Minibinder variants against a Kitasatospora XRE-family transcriptional regulator

The binder covers an exposed strand edge and neighboring helices on its target, a Kitasatospora transcriptional regulator with an XRE-family helix-turn-helix domain. The first strand of this 65-residue minibinder pairs with the target's backbone, while its side chains meet a mix of hydrophobic and charged residues.

Target sequence: MDLDWVRFGGAVRDARRSAGMSQLDLAEAAGVGRSAVQGIERGRSYDAPQLSHRVVAAALGWAPTSVESVLGGGDPSRVRAPSRPGTTTAPRSEADEFLDDLTERVKLALLGGTVVDSDVVELGDEDGDEPSEVVMIWKRGERPDMTPAQRRAQARKWAKLQAAAREIFAEDAQ

Starting binder: MDRVIFIFRIGRRIFVNELPLDEAPEVEVLQLSPKMRAVRFKDSEGNTLMLVRDAKGRLTVYSYN

Predicted complex (target, then binder):
Amino acid sequence: MDLDWVRFGGAVRDARRSAGMSQLDLAEAAGVGRSAVQGIERGRSYDAPQLSHRVVAAALGWAPTSVESVLGGGDPSRVRAPSRPGTTTAPRSEADEFLDDLTERVKLALLGGTVVDSDVVELGDEDGDEPSEVVMIWKRGERPDMTPAQRRAQARKWAKLQAAAREIFAEDAQ
Amino acid sequence: MDRVIFIFRIGRRIFVNELPLDEAPEVEVLQLSPKMRAVRFKDSEGNTLMLVRDAKGRLTVYSYN
């Protein structure tokens, strides 16, 4: 499938502007960072649609299949009004509920498989009392019979990712 | 294929990304300034995740090819 990320980004921008939303408004409605919206609108390429694309589309009121449709050259189908800040339906409490559902859904539903391991890494809160953290979840794909060497290789890759998350805010070693 | 889901909570903001675990991500730590640090992951498909903490303490996640 050929994916037209430039077209998707343009469609998102047009829908956002038509709804009178800033990029930050859309990001807050979707529960993502503003840089994610910026990257989407600029046509940043991916192998496949990410969760961020789906939550942004949902915030714009698009039908669940619209992401694939627009990437493939079609038009979005709108099933509800966009979730604008200061209107009735969006805002912060939905984002909080979405996060709770997302965490559970990532572990159990969105992954569609077995959670092999998870980790929570504190990223620091040096001057704020608001902690920053990353939750990392390793979902197993379908693999019949893996050798012990293959399992060790996966464990090493996982450990590298955990170490990378810690490196962002690690104190400098002496 | 195995996948890793990252959910970053940066203060009141939430960022979500994912990547295949079986790709051999290259990990690189960058000190961009005395108060700004970034970590870069690169998978075998050429996708890059970069986490940047800026001087104001904001953490931003970038994903690009």

Every structure and effect on binding here is computed, presumably a reasonable guess, and none has been measured. Each candidate is made from and compared with the reference, the best design so far, which at first is the starting binder.

1. What do R3K and R37K do together? Binder Arg3, in strand 1, pairs its backbone with target Lys139, and Arg37, in strand 4, grazes target Glu167 and Ala170. Prediction: The candidate ranks about level, and the reference stays. In a shifted pose, Lys3 keeps the pairing and Lys37 rests on target Ile168. Preserving both charges probably makes the swaps tolerable.

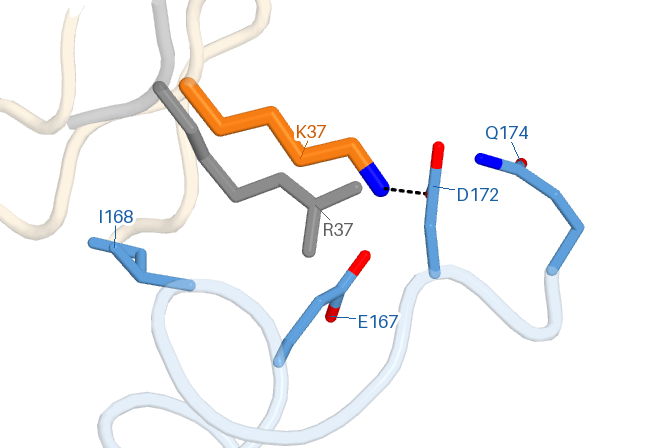
R37K near target Glu167 and Ile168, with the old side chain gray, the new one orange and target residues blue. Only one of the repeated predictions is pictured each time, with dashes for its possible hydrogen bonds; some don't hold up in repeat predictions, and the text doesn't count them.

2. How does D2E fare? Binder Asp2, in a loop, hydrogen-bonds to target Trp138, Gly141 and Gln154 and forms a salt bridge with Arg140. Prediction: The modelled interaction is essentially unchanged, so Asp2 stays. The pose shifts, but Glu2 retains the Trp138 bond and the salt bridge, suggesting that either acid suits this site.

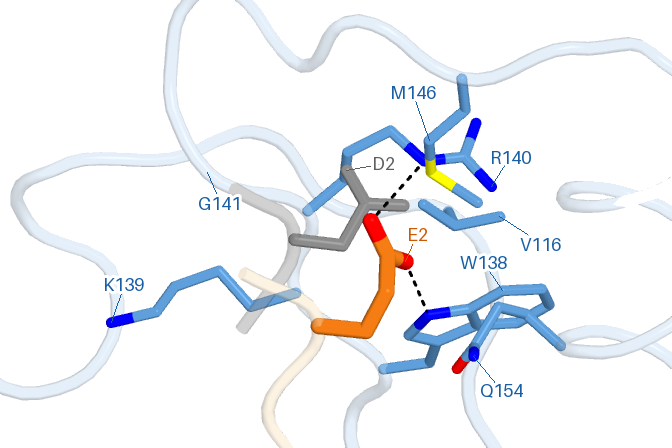
D2E beside target Trp138, Arg140 and Gln154.

3. What follows from F8Y with L21F? Binder Phe8, in strand 1, lies against target Val134, and loop residue Leu21 against target Trp138 and Lys157. Prediction: The pair is predicted to boost binding and joins the reference. Tyr8 still meets Val134, while Phe21 also reaches target Trp158 and Leu161. The larger ring may fill this aromatic patch better, though the pose shifts and neither change is tested alone.

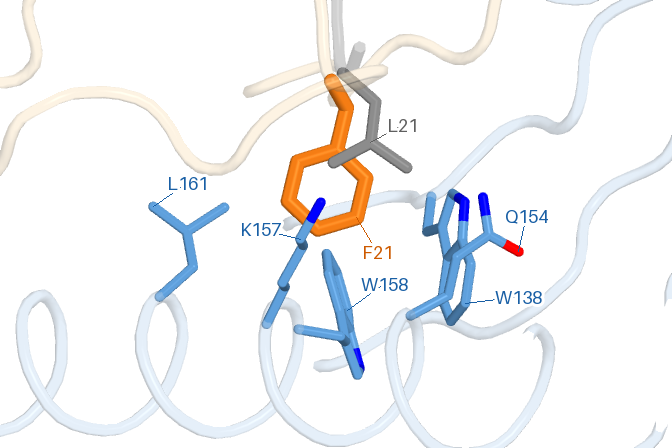
L21F among target Trp138, Lys157, Trp158 and Leu161.

4. Where do D2L and I14T place the design? Binder Asp2 has its hydrogen bonds and now a salt bridge to target Arg143, while Ile14, in strand 2, touches target Leu102. Prediction: It ranks far worse, with no reliable placement on the target, and is dropped. Leucine cannot replace the acid's polar bonds and threonine offers less hydrophobic surface, so either could be responsible.

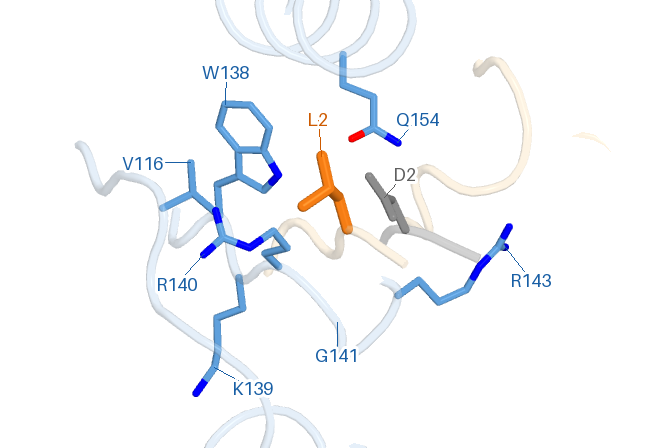
D2L near target Trp138, Arg143 and Gln154.

5. Does M1S matter? The binder's first residue, Met1, only brushes target Gly141 and Glu142. Prediction: The calculation strongly disfavors it, and Met1 stays. The binder's position becomes uncertain, which such slight contacts do not explain.

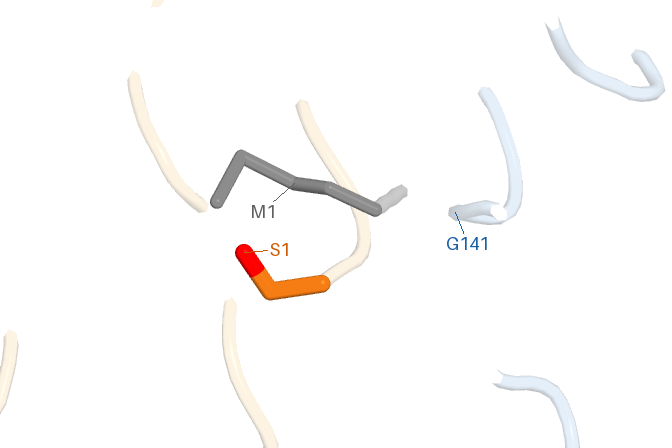
M1S beside target Gly141.

6. What happens with N17H and F41N? Binder Asn17, in strand 2, has no consistent target partner, and Phe41, in strand 4, leans on target Leu161. Prediction: The candidate scores far below the reference, which is kept. No dependable complex emerges. Replacing a hydrophobic ring with a small amide may disturb the interface or the binder's fold, but His17 could contribute.

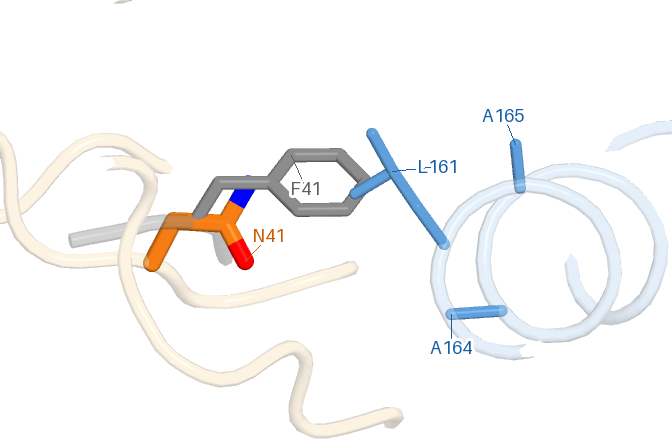
F41N near target Leu161, Ala164 and Ala165.

7. How do L32R and Y64I compare? Binder Leu32, in strand 3, skims target Arg54, and Tyr64, in strand 6, sits against target Val79. Prediction: The modelled interaction gets much weaker, and neither change is retained. With the binding geometry unresolved, repulsion from Arg54 and loss of the tyrosine's broad surface are only possible causes.

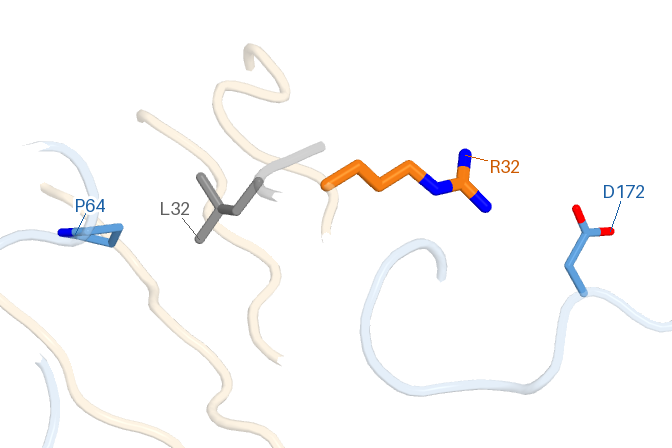
L32R with target Pro64 and Asp172.

8. What is the effect of D2I with S63T? Binder Asp2 bonds to target Trp138, Gly141, Arg143 and Gln154, while Ser63, in strand 6, lightly meets target Val79 and Arg80. Prediction: The pair is predicted to diminish binding sharply, so the reference stands. The binder finds no convincing position. As in candidate 4, a hydrophobic residue replaces the acid, which implicates position 2 without isolating it.

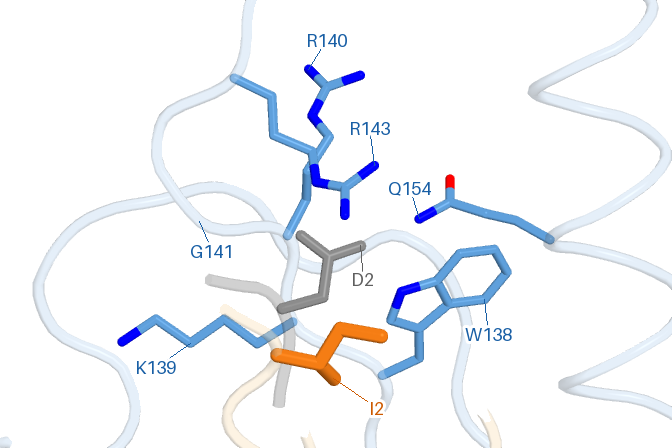
D2I near target Trp138, Arg143 and Gln154.

9. Where does F21I with A55L rank? Binder Phe21 contacts target Trp138, Lys157, Trp158 and Leu161, while loop residue Ala55 makes no lasting target contact. Prediction: It ranks worse and is set aside. The arrangement of the complex is unclear. Branched isoleucine may cover the patch less well than a flat ring, although an effect of Leu55 cannot be excluded.

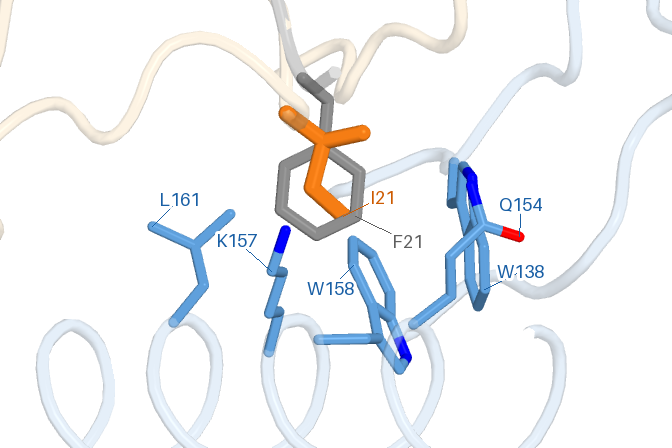
F21I among target Trp138, Lys157, Trp158 and Leu161.

10. What comes of E23R and L59F? Binder Glu23, in a loop, just reaches target Lys157, and Leu59, in strand 6, rests on target Phe169. Prediction: This candidate scores far below the reference and is not kept. It cannot be placed reliably. Arginine might repel Lys157, or the larger ring might crowd its neighbors.

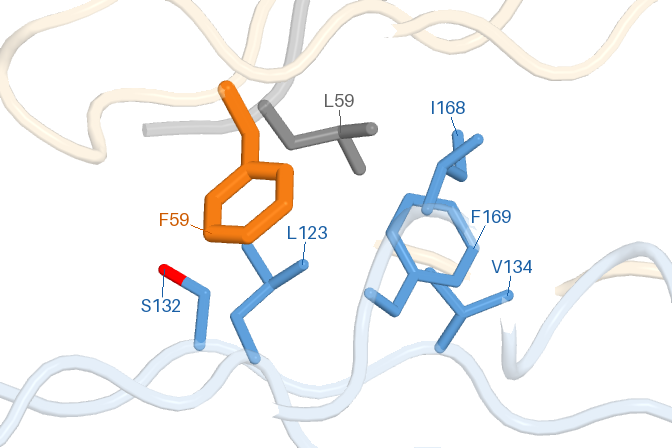
L59F near target Leu123, Val134 and Phe169.

11. How does the design respond to L51A and R58P? The binder's Leu51, in strand 5, touches target Phe169, and its Arg58, in strand 6, has no regular target partner. Prediction: The pair is heavily disfavored by the calculation, and the reference holds. No clear binding mode appears. Alanine removes hydrophobic bulk and proline lacks the backbone hydrogen used in strand pairing, so both are plausible causes.

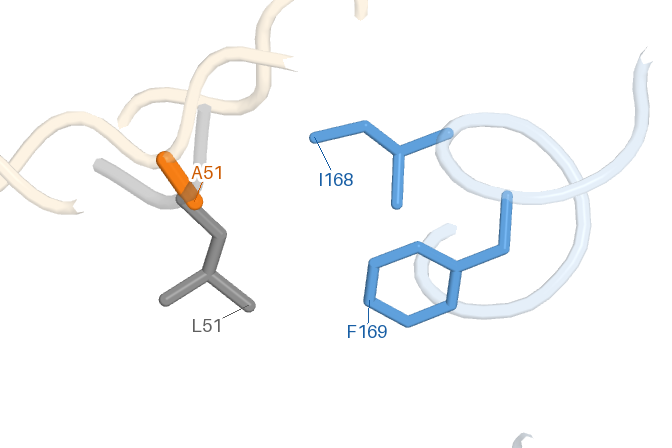
Binder change L51A beside target Ile168 and Phe169.

12. What does P25F do alone? Binder Pro25, in a loop, makes only glancing contact with target Leu161. Prediction: The modelled interaction gets much stronger, and this becomes the reference. In a shifted pose, Phe25 lies against Leu161, which binder Phe21 gives up, and its backbone hydrogen-bonds to target Lys157. A larger hydrophobic face and a less constrained loop probably let the binder settle against this helix.

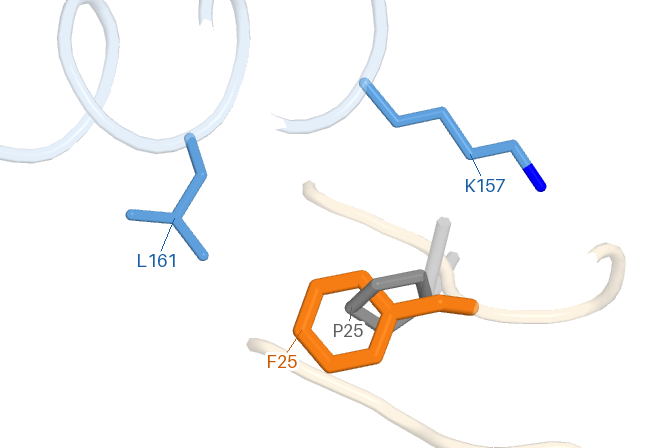
P25F beside target Lys157 and Leu161.

13. How do I5V and A38I fare? Binder Ile5, in strand 1, pairs with target Ile137 and touches target Leu51, Ala109 and Lys139, while Ala38, in strand 4, grazes target Ile168. Prediction: The candidate ranks far worse and is discarded. Val5 keeps the pairing and target Leu51 but loses Ala109 and Lys139, and Ile38 remains marginal. Valine may leave a gap, though added bulk at position 38 could also matter.

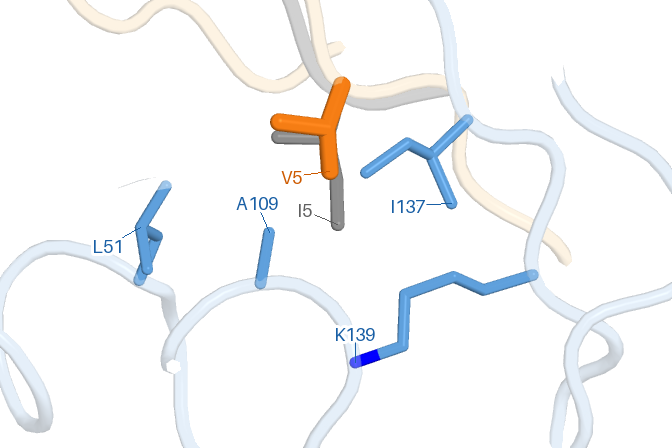
I5V among target Leu51, Ala109, Ile137 and Lys139.

14. What follows from V16E? Binder Val16, in strand 2, sits against target Leu51. Prediction: It scores about even with the reference, which stays. Glu16 forms a salt bridge with target Arg105, but binder positions 5, 16 and 18 lose contacts with target Leu51. The gain and losses may cancel.

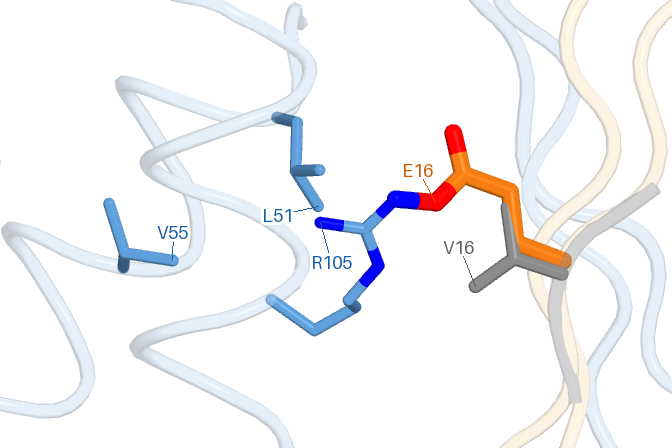
V16E near target Leu51, Val55 and Arg105.

15. What happens with V39F and L59F? Binder Val39, in strand 4, meets target Ala164 and Ile168, and Leu59 meets target Leu123 and Phe169. Prediction: The pair is predicted to diminish binding and is left behind. Phe39 adds target Ala165 and Phe169, and Phe59 keeps the same partners, but binder Val4, Ile5 and Val27 lose contacts. Extra bulk here may loosen the fit elsewhere.

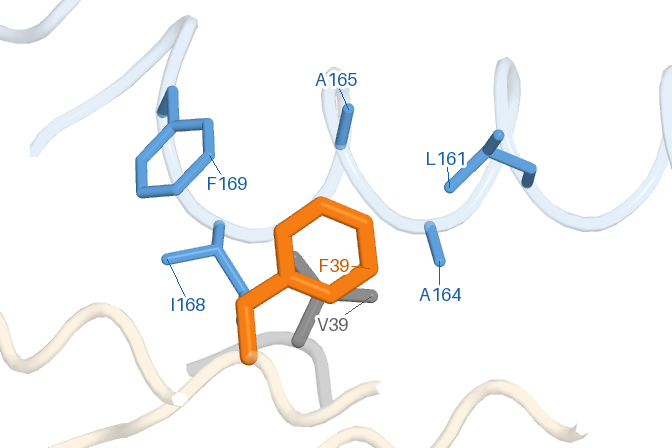
V39F beside target Ala164, Ala165, Ile168 and Phe169.

16. Where do Y8T and V16T place the design? Binder Tyr8 touches target Val134, and Val16 touches target Leu51. Prediction: It scores above the reference and replaces it. Both contacts survive, and Thr16 adds a hydrogen bond to target Arg105 and a backbone bond with target Gly31. Binder Arg9 also regains the pairing with target Glu133 lost in candidate 3. Threonine may supply a polar group while preserving valine's shape, but the credit cannot be divided between the changes.

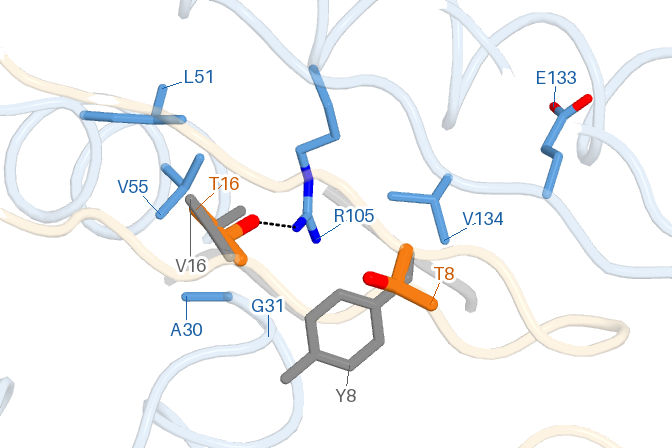
V16T and Y8T with target Gly31, Leu51, Arg105 and Val134.

17. What is the effect of F6D with E23R? Binder Phe6, in strand 1, lies against target Met136 and Leu161, and the backbone of Glu23 bonds to target Lys157. Prediction: The calculation strongly disfavors the pair, leaving the reference in place. No trustworthy complex results. Burying an acid among hydrophobic residues is probably costly, though E23R also appears in candidate 10 and may share the blame.

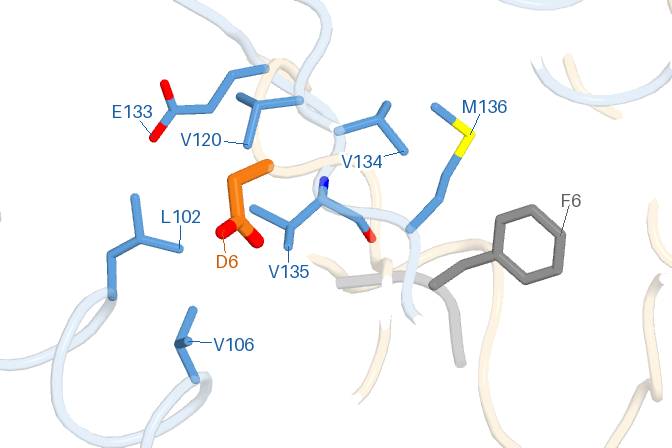
F6D near target Val134, Val135 and Met136.

18. How do I14V and R58V compare? Binder Ile14 contacts target Asp101, Leu102 and Arg105, while Arg58 has no persistent target contact. Prediction: The candidate ranks about the same, and the reference is retained. Val14 keeps Asp101 and Arg105 but loses Leu102, and Val58 gains no partner. Binder Arg37 adds bonds to the backbone of target Glu167 and Ala170, which may offset the lost packing.

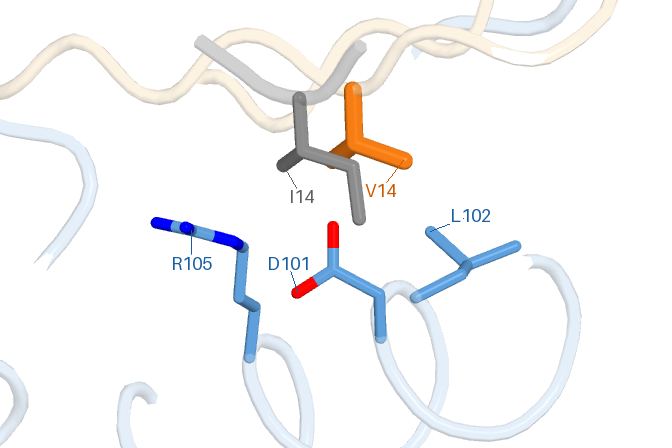
I14V beside target Asp101, Leu102 and Arg105.

The best design overall is candidate 16, carrying F8T, V16T, L21F and P25F relative to the start. It ranks far better than the starting binder, and its interface is predicted with confidence.

Final binder: MDRVIFITRIGRRIFTNELPFDEAFEVEVLQLSPKMRAVRFKDSEGNTLMLVRDAKGRLTVYSYN

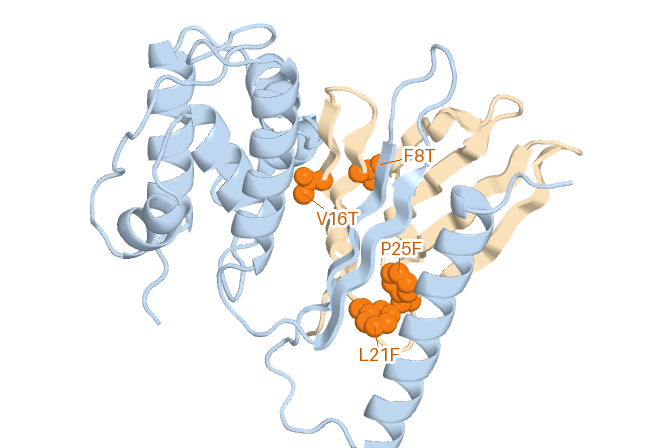
The whole final complex, with the target pale blue, the binder pale orange and side chains that differ from the start as orange spheres.

The predictions favor a binder whose first strand pairs along the target's strand edge, with Arg3, Ile5, Ile7 and Arg9 bonding through their backbones to target Lys139, Ile137, Val135 and Glu133. Hydrophobic side chains at binder positions 4 to 7 pack on either side of that pairing, while threonine suffices at position 8. At position 2, either aspartate or glutamate suits the surroundings of target Trp138 and Arg140.

Along the target helix bearing Lys157, Trp158 and Leu161, the calculation favors phenylalanine at binder positions 21 and 25, with the clearest evidence at 25. Binder Phe41 also covers Leu161, and the binder's medium-sized Val39, Leu51 and Leu59 meet the patch at target Ile168 and Phe169. At binder position 16, threonine appears to serve both hydrophobic target Leu51 and polar Arg105.

The predictions argue against serine at binder position 1, for unclear reasons. Paired changes give more tentative warnings against hydrophobic residues at 2, polar replacements at 6 or 41, smaller side chains at 5, 21 or 51, arginine at 23 or 32, proline in strand 6, and rings at both 39 and 59. A new local contact seems worthwhile only when it outweighs what the rest of the interface gives up.